Nanobody substitutions against a Nocardioides ANTAR domain-containing protein

The nanobody covered a largely helical surface of an ANTAR domain-containing protein from Nocardioides, together with a short connecting loop and the C-terminal tail. All structures and effects on binding here are computed, so treat them as plausible guesses rather than measurements.

Target: MIDAQRPDQAAESDATPLAIAAMEIEHLQRGMQARTVIGQAQGILMERLGMSAAQAIDYLRRVSSHSNRKLVDIARHIAETRELPTAE

Starting nanobody: QVQLQESGGGLVQPGGSLRLSCAASGSDGVIVRMGWYRQAPGKQREQVATINLKGITDYADSVKGRFTISRDNAKNTVYLQMNSLKPEDTAVYYCNAVTLELDPRLSNSWGQGTQVTVSS

In silico complex, binder last:
Amino acid sequence: MIDAQRPDQAAESDATPLAIAAMEIEHLQRGMQARTVIGQAQGILMERLGMSAAQAIDYLRRVSSHSNRKLVDIARHIAETRELPTAE
Amino acid sequence: QVQLQESGGGLVQPGGSLRLSCAASGSDGVIVRMGWYRQAPGKQREQVATINLKGITDYADSVKGRFTISRDNAKNTVYLQMNSLKPEDTAVYYCNAVTLELDPRLSNSWGQGTQVTVSS
């Protein structure tokens, strides 16, 4: 009977005002991280292929639409793998 | 895949001029470089001129000062103005495009070629 009381302590404390604020801060931080990785992918496209910043973001959006994948996931892939070889 | 259609070739006397055109179609990708290559009978294909998205050009030494490459990005078309033509310019001229496709890879496309003959 003693051990049955311990699990409810964690569940009961999840909805405090401080916990809600922490979730909002984490959400905003994820948004900023997504912009950072998208910027990195734009930079790679600009440096390697001569795109403008506008052309690079437009290309990433079209890839996202074409593949039905999130823009940030495409950008992360480009930034991590450098799968865009230089034109020969 | 990008499809390329050349035009503007023909027969011309030495010292004459021709203007080649190459129109690209068939892909939603970004054409990051276009260019012209040529191949004379019994010789290897050689680069003549290329132009990238920023308008930076590269020319073979044998054509510098005589040939000018230009690009109309709105029409996905590249042009080669060939002046002061010499018999050694006789070749089949091929258009080339390097494209960043939407499955993000680079692809290389070639036209079927247009004949340029410089003869008296």

On the target, the helices supplied Leu49, Tyr59, Arg62, Val63, His66, Ile74 and Ile78, the loop Gly50 and Met51, and the tail Leu84 through Ala87. Numbering is sequential along each chain, with no antibody scheme. Substituted residues always belong to the binder, and the partners they touch to the target. Each candidate was built on the running best and compared with it.

1. G29L/L100V/L106G changed Gly29 in CDR1, which grazed Arg62, and two CDR3 leucines: Leu100, against Leu49 and Tyr59, and Leu106, against Pro85 and Thr86. Taken as a set, these were predicted to strongly disfavor binding. No reliable pose emerged, possibly because shortening both leucines removed too much nonpolar surface.

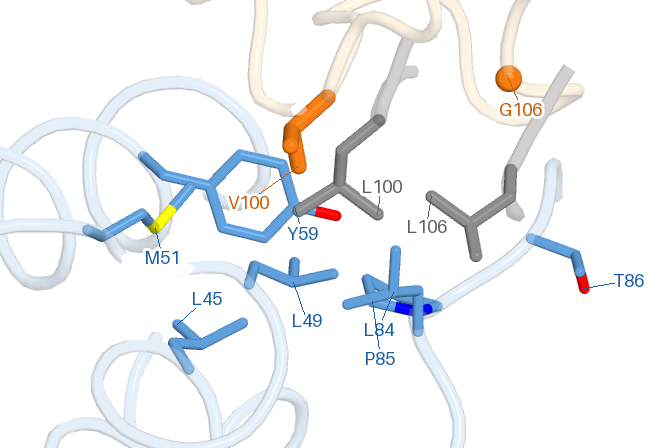
L100V and L106G near target Leu49, Tyr59 and Pro85, with old side chains gray, new ones orange and target residues blue. Each close-up shows one of several predicted models, with close polar atoms joined by dashes; the text follows the consensus of the predictions, so the two can differ.

2. E101L/L102R replaced CDR3's Glu101, whose backbone hydrogen-bonded to Tyr59, and Leu102, which lay against Tyr59, Arg62 and His66. In this variant, predicted recognition of the target was far poorer. The binder could not be placed with confidence. An arginine beside target Arg62 might be repelled, though its effect was not isolated.

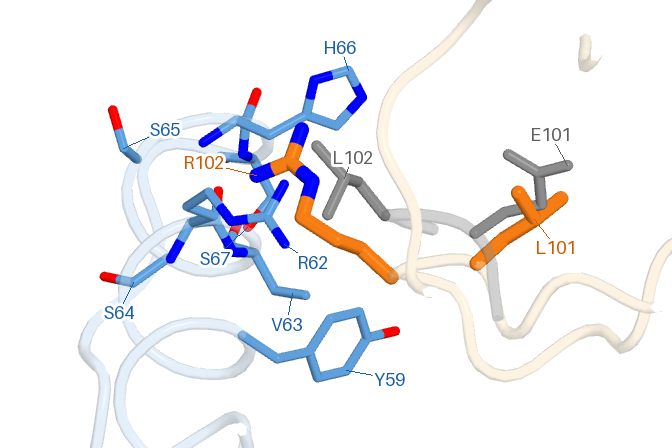
E101L and L102R laid onto the earlier pose, near target Tyr59, Arg62 and His66.

3. P104L/R105V altered CDR3's Pro104, which only brushed Tyr59 and Val63, and Arg105, which had no stable partner. The modelled effect was a probable improvement, and the pair entered the running best. Leu104 settled against Tyr59 and Ile78, although binder Val32 lost target Leu49. Leucine plausibly reached hydrophobic surface that proline could not, while Val105 made no lasting contact.

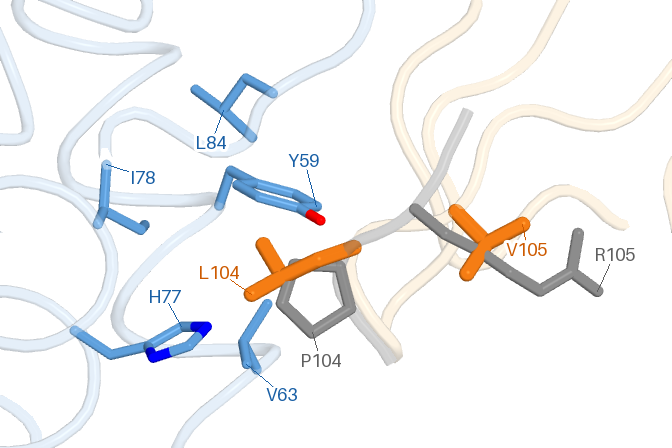
P104L and R105V with target Tyr59, Val63 and Ile78.

4. R33G/T57P replaced Arg33 in CDR1, then hydrogen-bonded to the Ala87 backbone, and Thr57 in CDR2, which had no regular partner. The computed binding outlook was likely negative. Neither new residue engaged the target, while binder Val32 regained target Leu49. The lost bond may have mattered, or glycine and proline may have unsettled the binder's backbone.

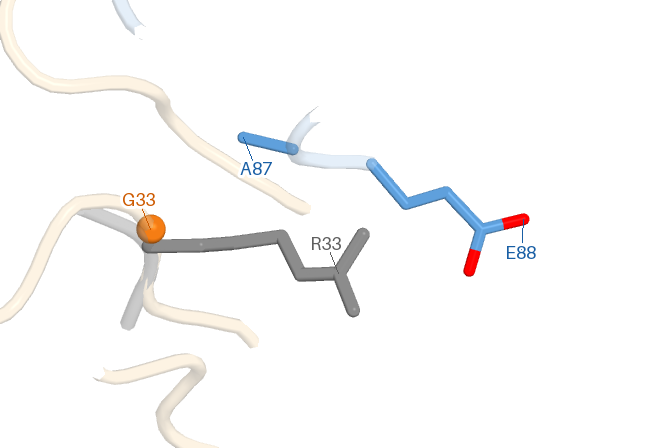
R33G with target Ala87 and Glu88.

5. N52D/E101D/L106W involved Asn52 in CDR2, just reaching Glu88, Glu101, backbone-bonded to Tyr59, and Leu106, resting on Pro85. Together they appeared binding-neutral in the prediction and were not kept. Asp101 preserved the backbone bond, and Asp52 had no stable contact. Trp106 spread over Leu49 and Pro85 through Ala87, hydrogen-bonding to the Pro85 backbone. Binder Asp103 also bonded to target His66, but binder Leu100 lost target Leu49, perhaps offsetting the gains.

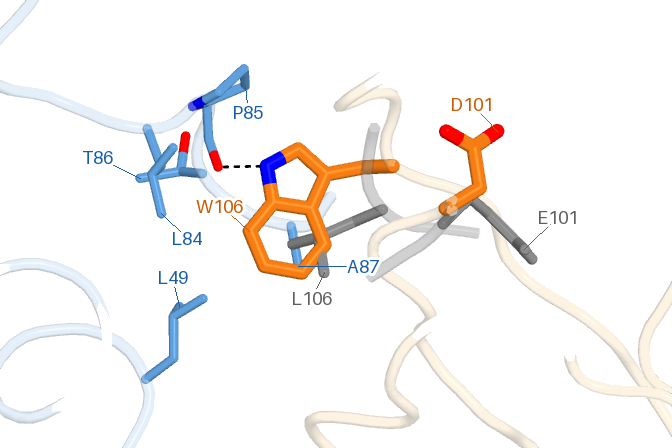
L106W and E101D with target Leu49 and Leu84 through Ala87.

6. L53N/L100D exchanged Leu53 in CDR2, which covered Gly50 and Met51, and Leu100, then touching Leu49, Tyr59 and Pro85. Modelled recognition was much poorer, with no dependable pose. Burying aspartate's charge among nonpolar groups is a likely cost, though the asparagine could have contributed.

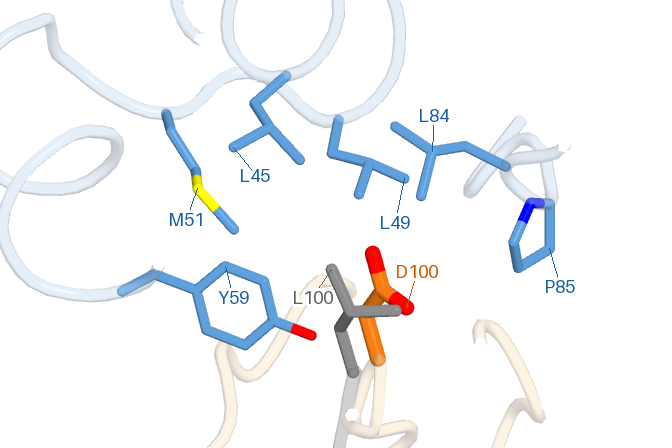
L100D laid onto the earlier pose, near target Leu49, Tyr59 and Pro85.

7. L53I/L100Y/L106D changed the same two leucines, on the target's loop and its Leu49/Tyr59 patch, plus Leu106 on Pro85. The prediction was a probable large impairment. No confident complex was available to explain it. Tyrosine may have been too bulky for the patch, and aspartate a poor partner for the proline ring.

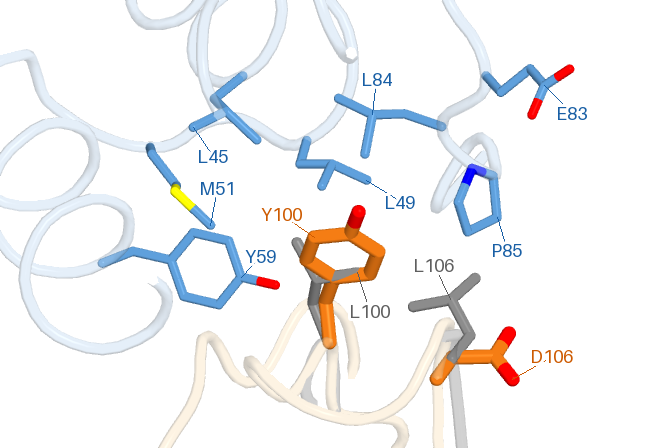
L100Y and L106D laid onto the earlier pose, near target Leu49, Tyr59 and Pro85.

8. D28N/K54Q replaced Asp28 in CDR1, backbone-bonded to Arg62, and Lys54 in CDR2, which leaned on Gly50. The predicted binding outlook was likely neutral, and the running best stood. Both contacts survived, presumably because neither depended on a side-chain charge.

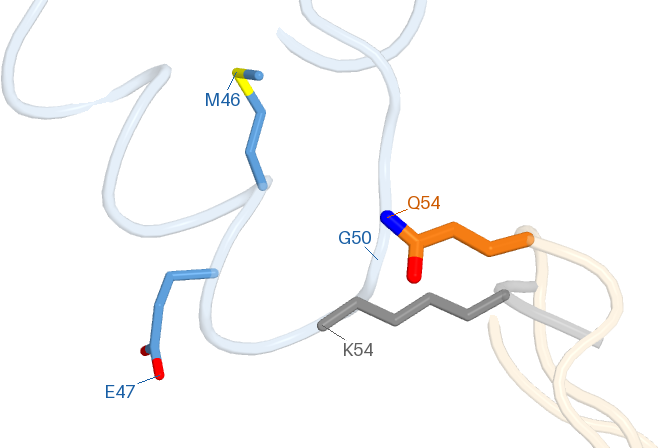
K54Q with target Met46, Glu47 and Gly50.

9. D103T/L106K/S107T changed Leu106, on Pro85, and two CDR3 residues without stable contacts, Asp103 and Ser107. Taken together, they were predicted to favor binding and were carried forward. Lys106 lay along Leu84 and Thr86 and formed backbone-to-backbone hydrogen bonds with Pro85 and Ala87. Thr103 grazed His66, and Thr107 grazed Ala87. Binder Val32, Leu100 and Leu104 gained target Leu49, Leu84 and Val63, respectively. Main-chain pairing with the tail may have seated the whole loop better, but no single substitution can take the credit.

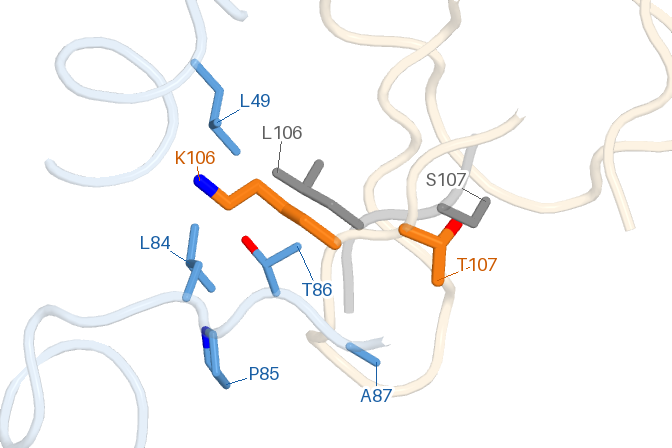
L106K and S107T with target Leu84 through Ala87.

10. L104P/K106L restored two starting residues, replacing Leu104, now against Tyr59, Val63, Ile74 and Ile78, and Lys106, paired with the tail. Predicted recognition was poorer. Pro104 kept only Tyr59, whereas Leu106 retained Leu84 and the backbone bonds. The pairing therefore did not require lysine, and lost packing at 104 seems the likelier cause.

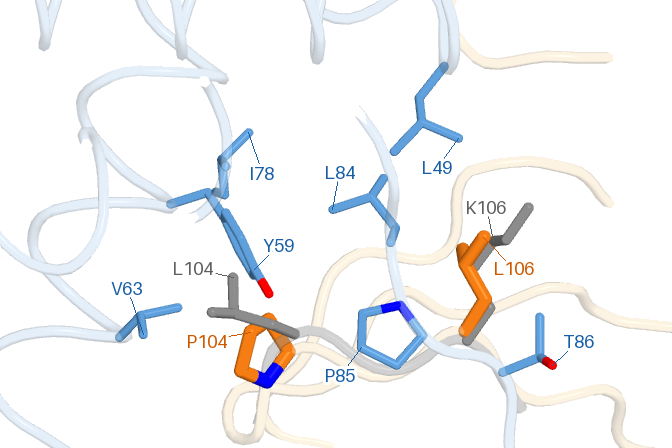
K106L and L104P with target Tyr59, Val63, Ile78 and Pro85.

11. L53W/K106Y put aromatics in place of Leu53, on Gly50 and Met51, and Lys106, on the tail. The computed effect was a probable severe impairment. Trp53 added Gln55, and Tyr106 covered Leu49 and Pro85 through Ala87, but the backbone pairing vanished. Binder Leu100 lost target Leu49 and Leu84, and binder Leu104 lost target Ile74. The rings may have gained their contacts by displacing CDR3.

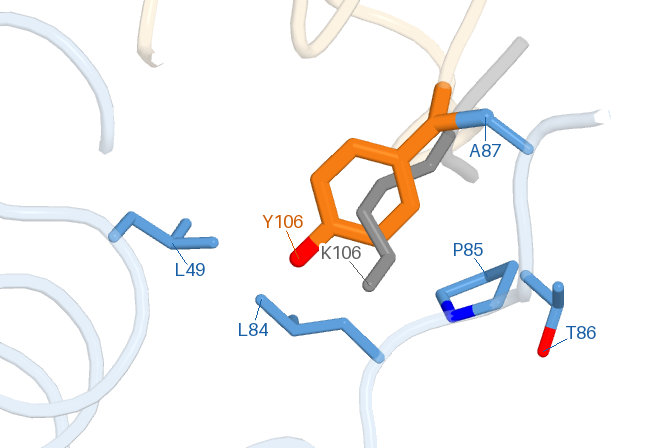
K106Y with target Leu49 and Leu84 through Ala87.

12. L53G/L100N replaced Leu53, on Gly50 and Met51, and Leu100, on Leu49, Tyr59 and Leu84. The modelled binding outlook was likely negative. Gly53 made a main-chain bond with Gly50, and Asn100 met Met51, Tyr59 and Leu84. Nearby contacts rearranged, with binder Val32 moving from target Leu49 to Met51. These adjustments apparently did not repay the loss of two hydrophobic side chains.

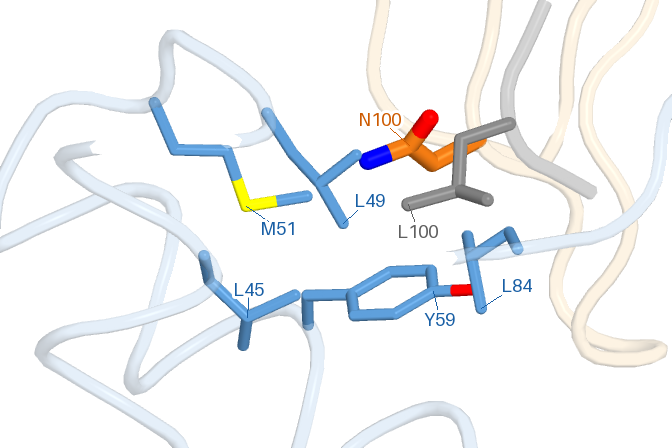
L100N with target Leu49, Met51, Tyr59 and Leu84.

13. D28E/L102V lengthened Asp28, backbone-bonded to Arg62, and shortened Leu102, on Tyr59, Arg62 and His66. As a pair, they were predicted to disfavor binding heavily. Glu28 kept its bond, and binder Gly29 added another to Arg62. Val102 traded Tyr59 for Val63, while binder Leu104 and Val105 lost target Ile74 and Pro85, respectively. Leucine's reach to Tyr59 may have helped position the loop.

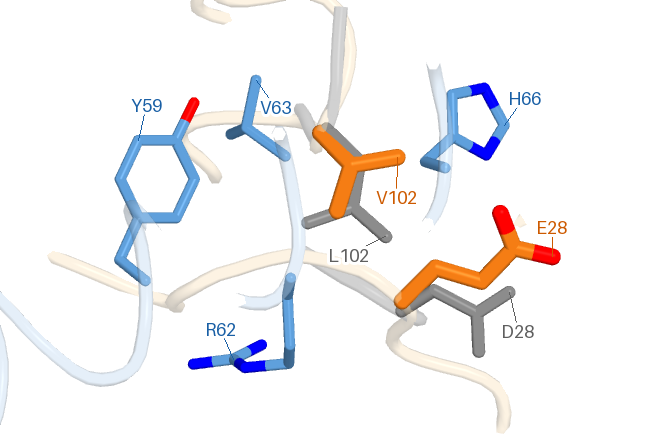
L102V and D28E with target Tyr59, Arg62, Val63 and His66.

14. R33D/L104I changed Arg33, by now without a stable partner, and Leu104, against Tyr59, Val63, Ile74 and Ile78. Predicted recognition was better, and this became the running best. Asp33 made no lasting contact, Ile104 touched just Val63 and Ile78, and binder Leu100 lost target Leu84. The contacts do not explain the gain.

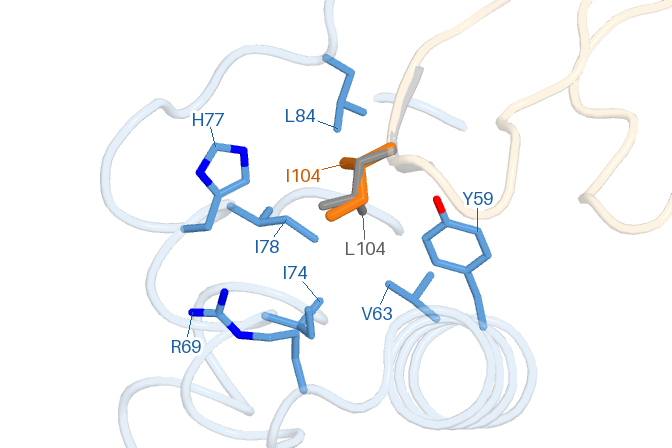
L104I with target Tyr59, Val63, Ile74 and Ile78.

15. K54N/L100S/K106L replaced Lys54 on Gly50, Leu100 on Leu49 and Tyr59, and Lys106 on the tail. The expected effect was a major impairment, and no trustworthy pose was found. Position 54 had tolerated glutamine and Leu106 had supported tail pairing, so suspicion falls mainly on the small, polar serine.

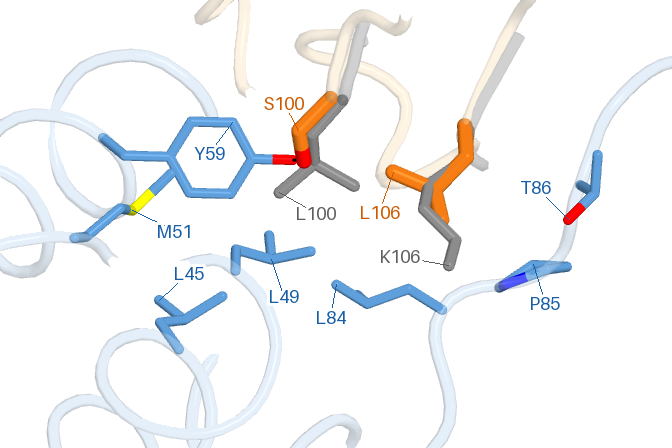
K106L and L100S with target Leu49, Tyr59 and Pro85.

16. I104R/K106W exchanged Ile104, on Val63 and Ile78, and the tail-paired Lys106. The computed binding outlook was strongly negative. Arg104 touched Pro85 and sat near target Arg69, suggesting charge repulsion on top of lost hydrophobic packing. Trp106 covered Leu49 and the tail and bonded to the Pro85 backbone, but main-chain pairing was gone. Binder Leu100 and Val105 also lost contacts.

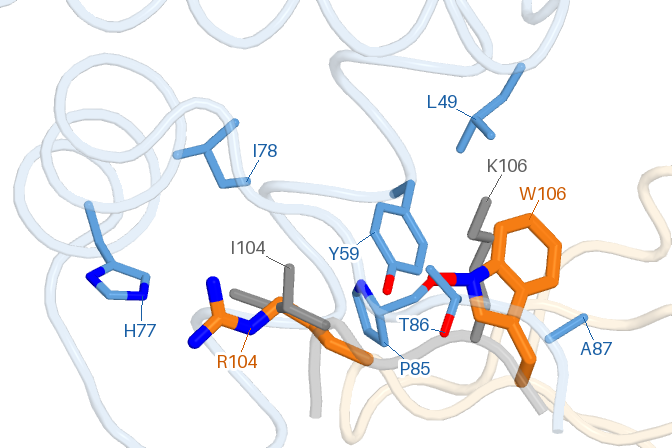
K106W and I104R with target Leu49, Ile78 and Pro85.

17. L100N/N108H changed Leu100, on Leu49 and Tyr59, and CDR3's Asn108, which skimmed Thr86. Together they appeared to disfavor binding sharply in the prediction. The pose was uncertain, consistent with a polar amide being ill suited to that patch, although the histidine was never tested separately.

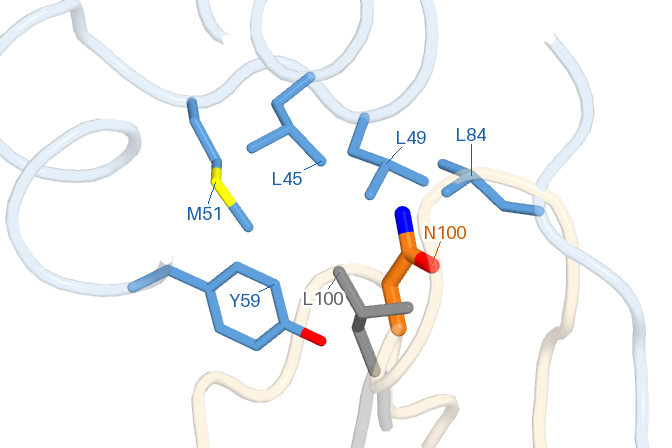
L100N laid onto the earlier pose, near target Leu49, Met51 and Tyr59.

18. K54Q/V98R/I104G replaced Lys54 on Gly50, CDR3's Val98, which had no regular partner, and Ile104 on Val63 and Ile78. Modelled recognition was far poorer. Gln54 kept its contact, Arg98 found none, and Gly104 merely brushed Tyr59 and Pro85. Binder Leu100 lost target Leu49, and binder Val105 lost target Pro85 and Thr86. Removing the side chain at 104 probably loosened CDR3, though Arg98 may have acted indirectly.

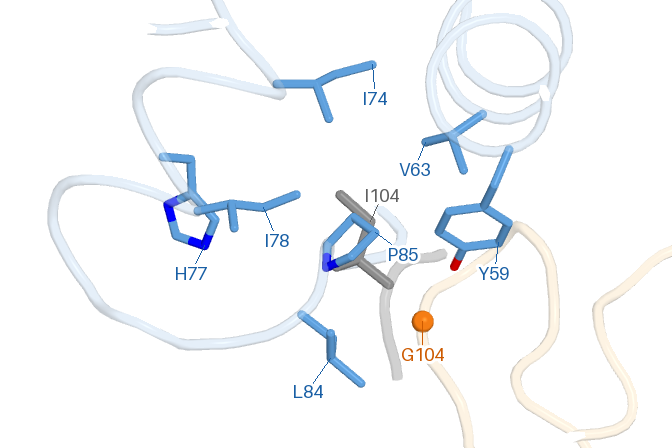
I104G with target Tyr59, Val63, Ile78 and Pro85.

The best design overall was candidate 14, carrying R33D/D103T/P104I/R105V/L106K/S107T relative to the start. It was predicted to be a far better binder than the starting nanobody, with a confidently modelled interface.

Final nanobody: QVQLQESGGGLVQPGGSLRLSCAASGSDGVIVDMGWYRQAPGKQREQVATINLKGITDYADSVKGRFTISRDNAKNTVYLQMNSLKPEDTAVYYCNAVTLELTIVKTNSWGQGTQVTVSS

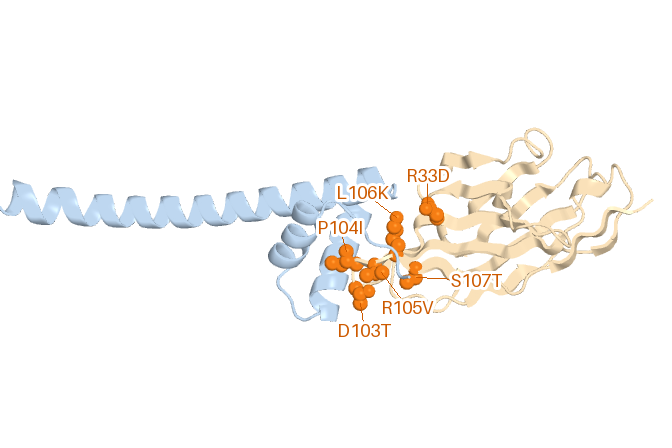
The final complex, with the target pale blue, the binder pale orange and side chains that differ from the start as orange spheres.

For this target, the predictions favored a CDR3 with aliphatic side chains facing the helices: Leu100 on target Leu49 and Tyr59, Leu102 on Tyr59, Arg62 and His66, and isoleucine or leucine at 104 on Val63 and Ile78. Along the target's tail, they favored Val105 packing and backbone pairing from position 106, which lysine and leucine both allowed. Binder Val30, Val32 and Leu53 covered the region around the target's short loop, while binder positions 28, 54 and 101 tolerated asparagine, glutamine and aspartate, respectively.

Since substitutions always came in groups, the cautions are inferences. The predictions argued against replacing Leu53, Leu100 or Leu102, against proline, glycine or arginine at 104, and against aromatics at 106 once the tail pairing had formed.